Engineer: The target is a DUF3426 domain-containing protein from unclassified Nitrososphaerota.

Target sequence: MPECAVELEGGEGAEVRGRVSVGYGGRYDGVSISAQVTGSNSLVSFESCNGRPAGGAKSRLFVPSGEMRDGVAEFVARVEPPVGGPHEIRVRAAIIEQHKEVESDTVFASRG

Starting minibinder: MDEEFRKIGLEAQKALNLMEYELYINDLDEFEKHMNAFVEKFRELRRLVREFNLTKENRGDFWHLKVDFLTLRAEWIKRKNQ

Co-folded model of the target and the binder:
Amino acid sequence: MPECAVELEGGEGAEVRGRVSVGYGGRYDGVSISAQVTGSNSLVSFESCNGRPAGGAKSRLFVPSGEMRDGVAEFVARVEPPVGGPHEIRVRAAIIEQHKEVESDTVFASRG
Amino acid sequence: MDEEFRKIGLEAQKALNLMEYELYINDLDEFEKHMNAFVEKFRELRRLVREFNLTKENRGDFWHLKVDFLTLRAEWIKRKNQ
């Protein structure tokens, strides 16, 4: 079981939903989440995390450890502009502790 | 060369993550250290893109790394001028 795990939900259209789970037992500063579309120059814009507005036009989101819910960050993002054909979403999350990445996970989801 | 691009690209991505973290905690000096590390890796990536016929995916990754970097650097510059 990885200490940092990314799970992506099935989605329709431009919406990207997922979660980052931290099984790391030590203290950490937070989780860095990044997302890319690998078949398009469209951006993945994060819209919310754990029910709160988060992100913007950037394809990155930092979640402080204090904002995790039982070690989980549930995010909603959107591919902007939408991609009409086959494409792939790549999401990477990394646990940040004392100015370093200590654990990470990367997942891919095919769409279109 | 695509495998070498991916290895160096991962190091560049780690530097971006640390740049983002340093902005979150408002450590502008530490941000600059990570920014310099990113620039070193990005220079290597640019050489690979210029000298080799990389996959569309890796050329796209190169563009995304640049966009992320410029976005983070713009915020760093803004805070230095406040």
């Amino acid at each position: 079981m990885p200490e940092c795990a990314v799970e992506l939900e099935g989605g329709e259209g431009a919406e990207v939903r997922g979660r980052v789970s931290v099984g790391y037992g030590g203290r950490y500063d937070g989780v860095s989440i990044s997302a890319q579309v690998t078949g398009s120059n469209s951006l993945v814009s994060f819209e919310s995390c754990n029910g709160r507005p988060a992100g913007g036009a950037k394809s990155r989101l930092f979640v402080p450890s204090g904002e995790m819910r039982d070690g989980v960050a549930e995010f909603v993002a959107r591919v902007e502009p939408p991609v009409g054909g086959p494409h792939e979403i790549r999401v990477r999350a990394a646990i940040i502790e004392q100015h370093k990445e200590v654990e990470s996970d990367t997942v891919f989801a095919s769409r279109g | 060369m695509d495998e070498e691009f991916r290895k160096i690209g991962l190091e560049a991505q780690k530097a971006l993550n640390l740049m983002e973290y340093e902005l979150y905690i408002n450590d502008l000096d530490e941000f600059e250290k990570h920014m310099n590390a990113f620039v070193e890796k990005f220079r290597e990536l640019r050489r690979l893109v210029r000298e080799f016929n990389l996959t569309k995916e890796n050329r796209g990754d190169f563009w995304h790394l640049k966009v992320d970097f410029l976005t983070l650097r713009a915020e760093w510059i803004k805070r230095k001028n406040q």

Analyst: Every structure and outcome here is computed, and none rests on a binding measurement.

Engineer: In the binder's first helix, Leu16 grazes target Arg60, while Asn17 hydrogen-bonds to target Ser32, Arg60 and Glu101. Where does L16F+N17R land relative to the starting design, our reference?

Analyst: Far below it, with no reliable binding pose predicted. Both side chains grow, and Arg17 could bring positive charge near target Arg60. Crowding or repulsion is plausible, but neither mutation is isolated.

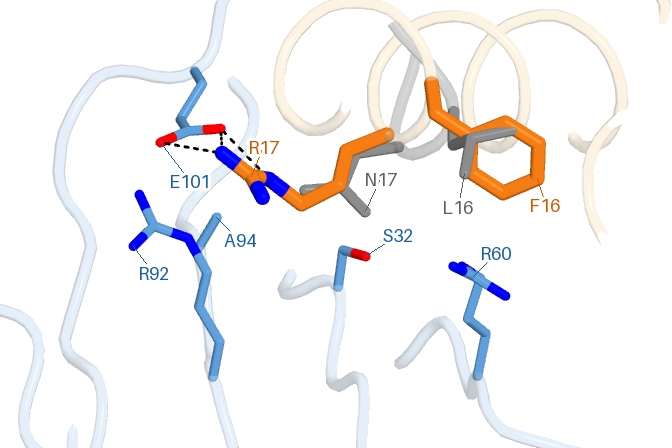
L16F+N17R near target Ser32, Arg60 and Glu101, with old side chains gray, new ones orange and target residues blue. In every panel, a dashed line is a polar contact in that particular model; the discussion ignores those that don't recur across predictions.

Engineer: Binder Glu22 hydrogen-bonds to target His99, and Asp61, in the third helix, forms a salt bridge with target Arg90. Is binding diminished in the E22D+D61G variant?

Analyst: Yes, predicted binding is diminished. The shorter Asp22 hardly reaches His99, and Gly61 makes no lasting contact. Either lost polar interaction could be responsible.

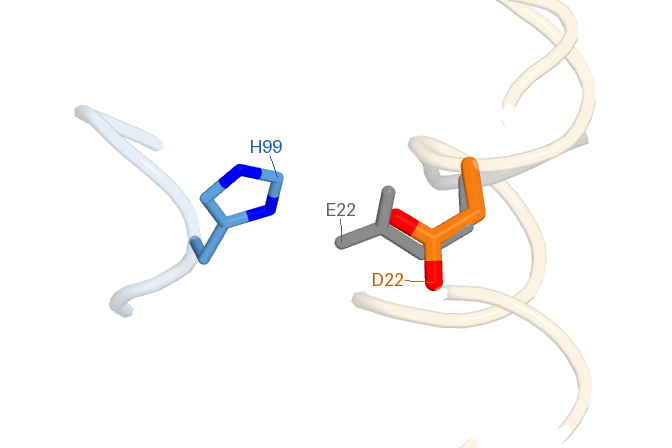
E22D beside target His99.

Engineer: Back to binder Asn17, bonded to target Ser32, Arg60 and Glu101, and binder Glu22, bonded to target His99. Gain, loss or no change from N17Q+E22N?

Analyst: A large predicted loss, and the binder finds no dependable pose. Lengthening residue 17 has now accompanied that result twice, which hints at limited room, though shortening residue 22 may contribute.

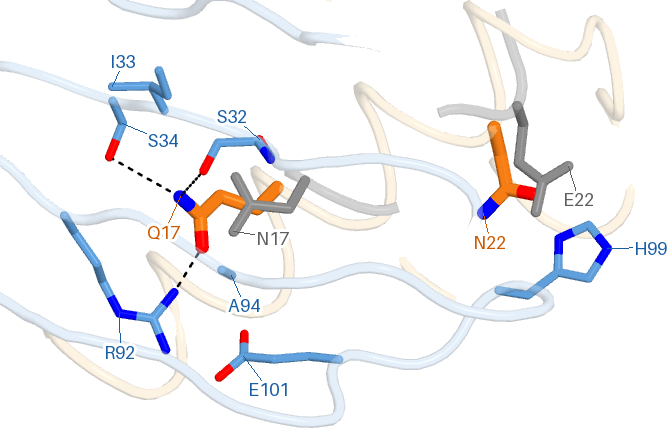
N17Q+E22N with target Ser32, Ser34, Arg92, His99 and Glu101.

Engineer: Binder Lys14 lies against target Glu101, and Glu30, in the second helix, brushes target His99. How would K14H+E30V change the interaction?

Analyst: It is expected to weaken it. His14 hydrogen-bonds to target Arg92 and Glu101, but Val30 makes no stable contact and binder Leu18 leaves target Ile96. The new bonds may not repay that lost packing.

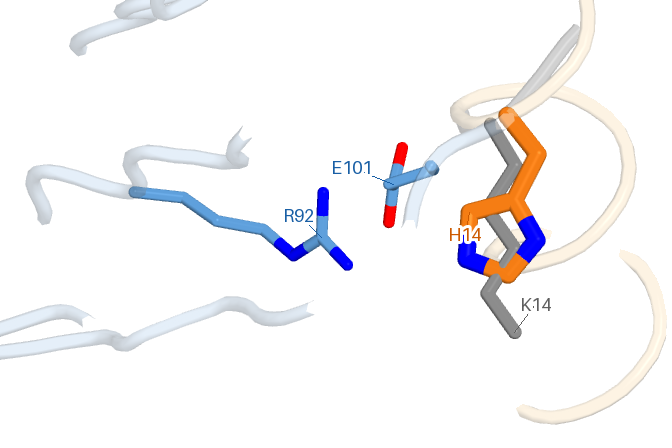
K14H with target Arg92 and Glu101.

Engineer: Binder Asp68, in the third helix, rests on target Arg60 in a salt bridge. Does D68L make a better or a worse binder?

Analyst: A much worse one, by prediction. Leu68 settles on target Ser59 instead, and despite new contacts elsewhere, binder Glu20 loses target Ser32 and binder His64 loses target Gln36. Leucine cannot balance Arg60's charge, which probably explains the cost.

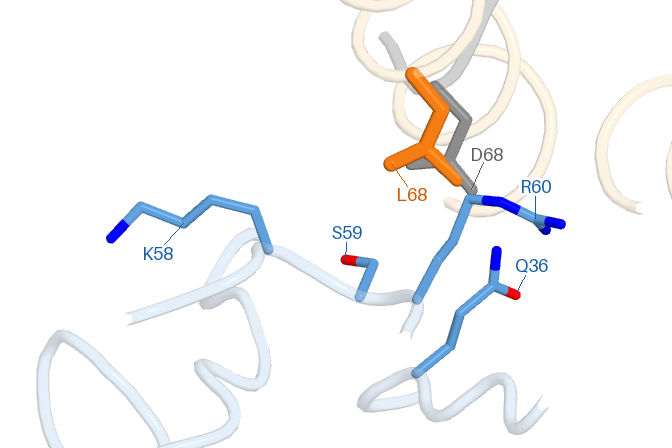
D68L with target Gln36, Lys58, Ser59 and Arg60.

Engineer: Binder Gln13 hydrogen-bonds to target Ser34, and Thr71, in the third helix, touches target Lys58. Tell me whether Q13D+T71E gains or loses affinity.

Analyst: It gains predicted affinity and becomes the reference. Asp13 forms salt bridges with target Arg60 and Arg92, while Glu71 touches Lys58 and hydrogen-bonds to its backbone. Binder Glu20 gives up its bridge to Arg60, and both it and Asn17 lose their bonds to target Ser32. Acids likely suit this basic patch, though the credit cannot be divided.

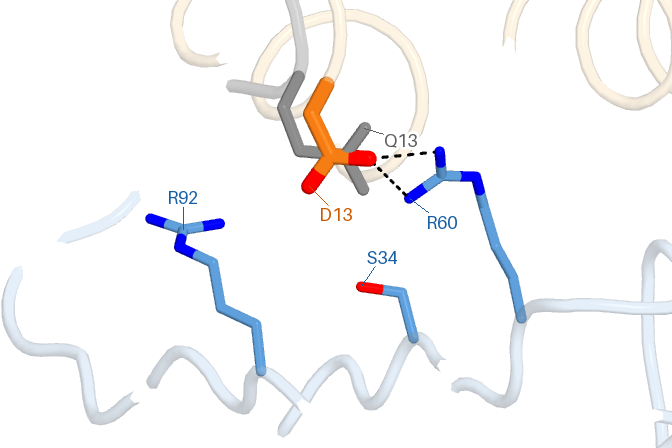
Q13D with target Ser34, Arg60 and Arg92.

Engineer: Binder Tyr21 hydrogen-bonds to target Asp29 and nestles against Phe62, Ile96 and His99. Where does Y21K land relative to the new reference?

Analyst: On par in the predictions, so Tyr21 stays. Lys21 forms a salt bridge with Asp29, bonds to the backbone of target Gln98 and still contacts Phe62 and Ile96. Its long hydrocarbon stem and charged tip apparently substitute for the ring and hydroxyl.

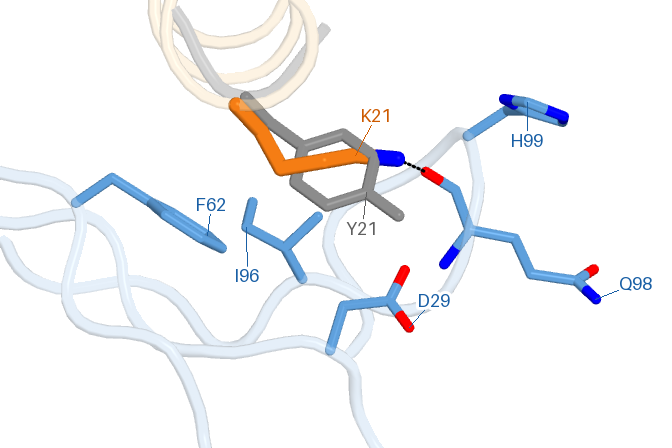
Y21K among target Asp29, Phe62, Ile96, Gln98 and His99.

Engineer: Binder Asn17 now touches target Ser32 and bonds to Arg60 and Glu101. Binder Gly60, in the third helix, has no lasting contact. Is binding diminished in the N17T+G60V variant?

Analyst: No, predicted binding is enhanced, and this becomes the reference. Thr17 hydrogen-bonds to target Arg60 and Arg92, Val60 covers the loop at target Gly39 and Ser40, and binder Glu20 bonds to Ser32 and the backbone of target Phe62. A compact residue at 17 and added nonpolar surface at 60 could each help.

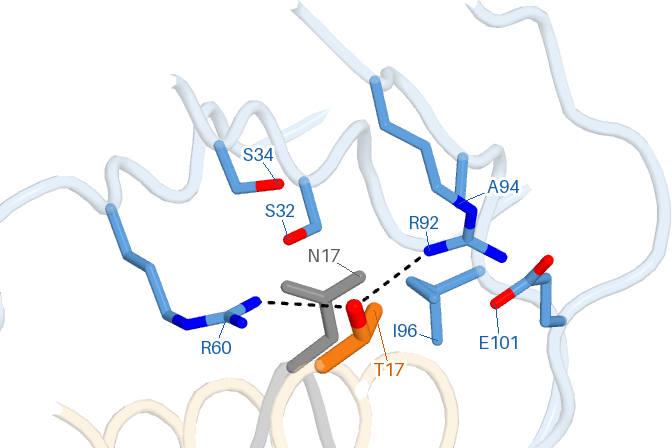
N17T with target Ser32, Arg60, Arg92 and Glu101.

Engineer: Binder Leu16 leans on target Arg60. Binder Glu20 touches Arg60 too, and bonds to target Ser32 and the backbone of Leu61 and Phe62. Gain, loss or no change from L16F+E20V?

Analyst: A large computed loss. Phe16 still meets Arg60, but Val20 only skims it. Binder Thr17 loses its bond to Arg60, and binder Asp68 its salt bridge. Disruption around that arginine is a likely cause. L16F has now appeared in two poor variants, but never alone.

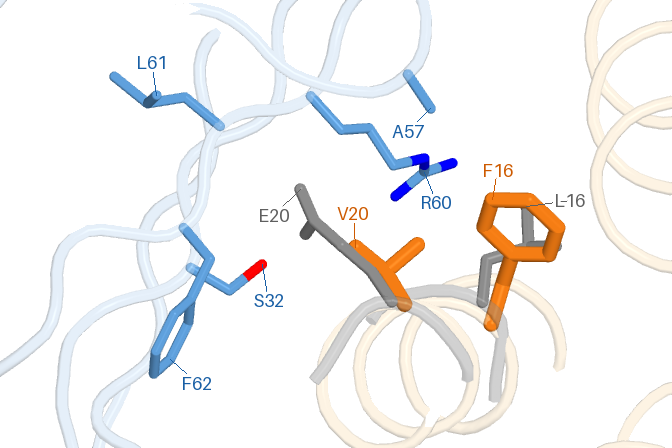
L16F+E20V with target Ser32, Arg60, Leu61 and Phe62.

Engineer: Binder Tyr24 sits on target Phe62 and Pro64, and Trp63, in the third helix, on target Asn41 and Leu43. How would Y24F+W63F change the interaction?

Analyst: The predictions suggest it wouldn't, so neither mutation is kept. Phe24 preserves the packing, and Phe63 holds Asn41 but not Leu43. An aromatic ring seems sufficient at each site.

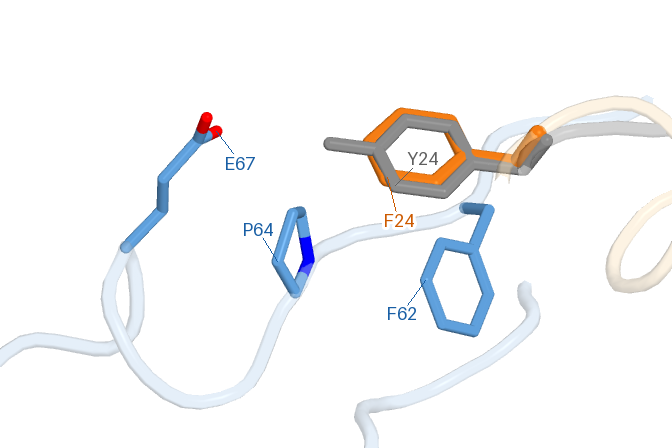
Y24F with target Phe62, Pro64 and Glu67.

Engineer: Binder Glu20 bonds to target Ser32 and the Leu61 and Phe62 backbone, and binder Glu22 to target His99. Is E20Y+E22Q a better or a worse binder?

Analyst: Neither; predicted binding is comparable and the reference stands. Tyr20 spreads over target Ala57, Arg60, Leu61 and Phe62. Gln22 scarcely meets His99, which gains a bond from binder Tyr21. Packing may be able to replace hydrogen bonds at position 20.

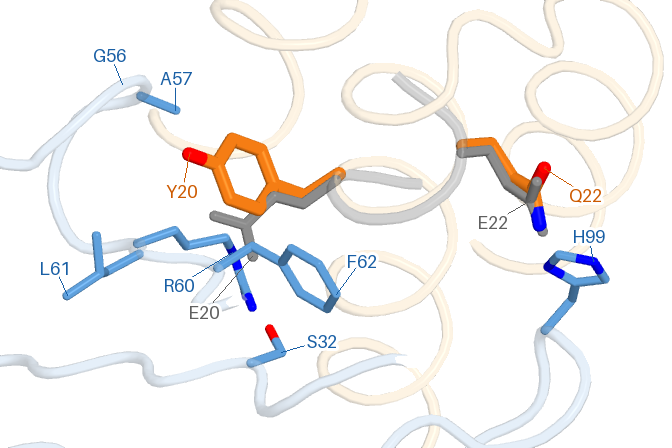
E20Y+E22Q with target Ala57, Arg60, Leu61, Phe62 and His99.

Engineer: Binder Tyr21 contacts target Asp29, Phe62, Ile96 and His99, while Val67, in the third helix, just reaches target Lys58. Tell me whether Y21N+V67A gains or loses affinity.

Analyst: It loses a great deal of predicted affinity. Asn21 retains only Ile96, Ala67 has no stable contact, and binder Trp63 leaves target Leu43. Unlike lysine, asparagine is probably too short to span the site, although V67A may share the blame.

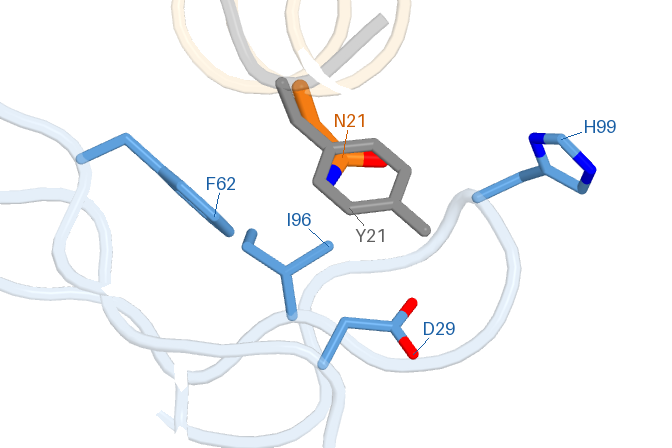
Y21N with target Asp29, Phe62, Ile96 and His99.

Engineer: Binder Asp13 bridges to target Arg60 and Arg92, and binder Glu30 rests on target His99. Where does D13Y+E30Q land?

Analyst: Level with the reference by prediction, and it isn't adopted. Tyr13 lies against target Gln36 and bonds to Arg90, while Gln30 has little contact with His99. Binder Glu20 regains its bridge to Arg60, perhaps compensating for the missing acid.

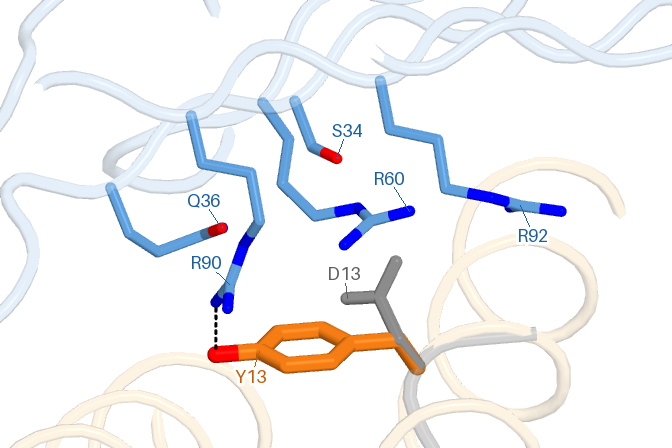
D13Y with target Gln36, Arg60, Arg90 and Arg92.

Engineer: Binder Arg79, late in the third helix, has no persistent target contact. Is binding diminished in the R79Q variant?

Analyst: No, it is predicted to be about the same, and Arg79 stays. Gln79 is also clear of the interface, presumably why the swap matters little.

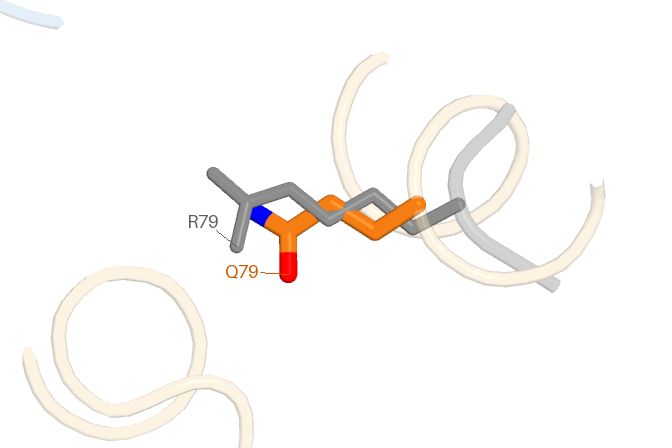
R79Q, with no target residue close enough to draw.

Engineer: In the third helix, binder Lys56 grazes target Gly39, and Trp63 covers target Asn41 and Leu43. Gain, loss or no change from K56Y+W63Q?

Analyst: A predicted loss. Tyr56 rests on Gly39, but Gln63 hardly contacts Asn41 and misses Leu43. Since phenylalanine was tolerated at 63, losing the ring is a plausible cause, though K56Y is not tested separately.

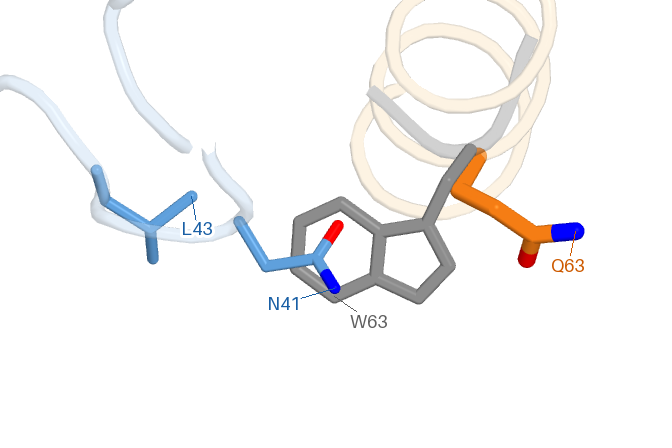
W63Q with target Asn41 and Leu43.

Engineer: Binder Leu18, in the first helix, packs against target Ile96 and Lys100. How would L18H change the interaction?

Analyst: It is predicted to weaken it greatly. His18 bonds to the backbone of target His99 and touches Lys100 and Glu101, but leaves Ile96. Binder Thr17 also loses target Arg92. A polar ring probably fits this nonpolar spot poorly and unsettles its neighbors.

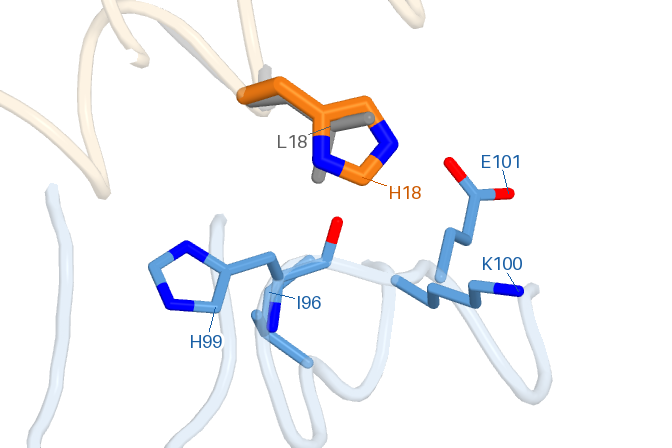
L18H with target Ile96, His99, Lys100 and Glu101.

Engineer: Binder Asp2, near the N terminus, makes no lasting target contact. Is D2E a better or a worse binder?

Analyst: Neither in the predictions, so the reference holds. Glu2 keeps the charge and stays off the target. Binder Glu20 loses its packing against target Leu61, at no evident cost.

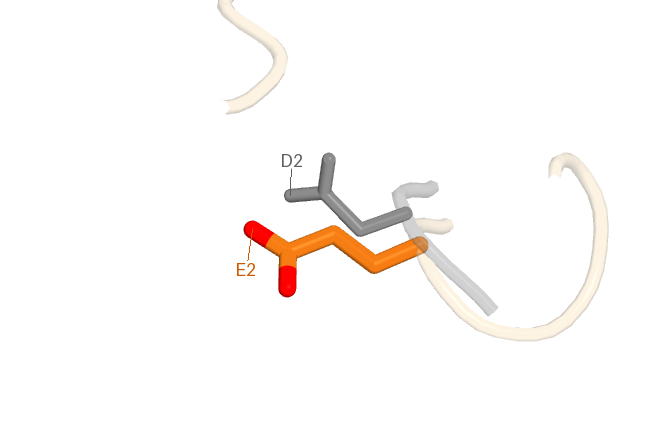
D2E, with no target residue close enough to draw.

Engineer: Binder Glu20 touches target Arg60 and Leu61, bonding to Ser32 and the Leu61 and Phe62 backbone. Tell me whether E20T gains or loses affinity.

Analyst: It gains predicted affinity and becomes the reference. Thr20 gives up those bonds and packs against Arg60, Leu61 and Phe62. Binder Asp68 now lies against Arg60, and binder Thr17 trades its bonds to target Arg60 and Arg92 for a backbone hydrogen bond with Ser32. A compact polar residue may let the helix seat better. The similarly sized valine fared badly, but it lacks the hydroxyl and came with L16F.

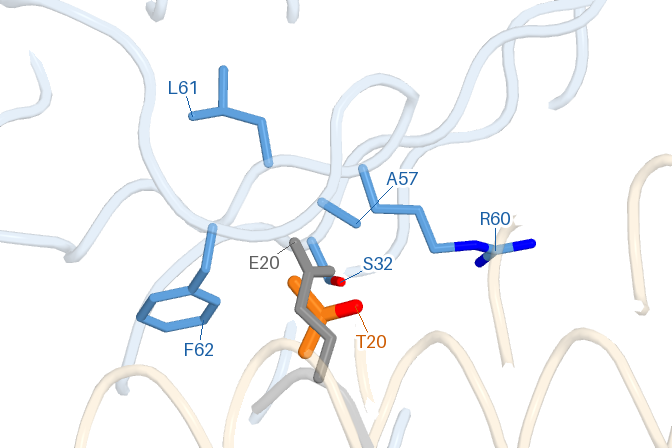
E20T with target Ser32, Ala57, Arg60, Leu61 and Phe62.

Engineer: Which design is best overall?

Analyst: That last variant, carrying Q13D+N17T+E20T+G60V+T71E. It is predicted to bind far better than the start, with a confidently modelled interface.

Final sequence: MDEEFRKIGLEADKALTLMTYELYINDLDEFEKHMNAFVEKFRELRRLVREFNLTKENRVDFWHLKVDFLELRAEWIKRKNQ

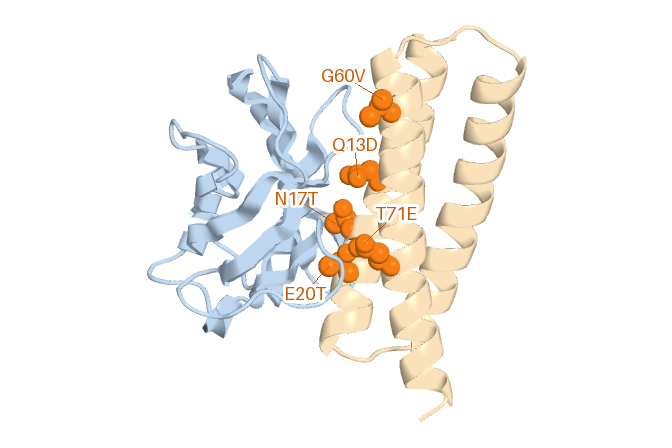
The final complex, with the target pale blue, the binder pale orange and side chains that differ from the start as orange spheres.

Engineer: What does this target want from a binder?

Analyst: The predictions favor acids facing its basic residues, most clearly binder Asp68 against target Arg60. Binder Asp13, Asp61 and Glu71 meet target Arg92, Arg90 and Lys58 respectively, though those acids were only changed in pairs and tyrosine can serve at 13.

Along the binder's first helix, they favor threonine at 17 and 20, leucine at 18, and a long side chain at 21, tyrosine or lysine, reaching target Asp29, Phe62 and Ile96. Aromatic rings suit binder positions 24 and 63, over target Phe62 and Asn41, and binder Val60 covers the loop at target Gly39 and Ser40.

The clearest things to avoid are leucine at binder position 68 and histidine at 18. Paired mutations also caution against phenylalanine at 16, long side chains at 17, short ones at 21 or 22, and losing the ring at 63. Extra hydrogen bonds seem to be no substitute for a good fit.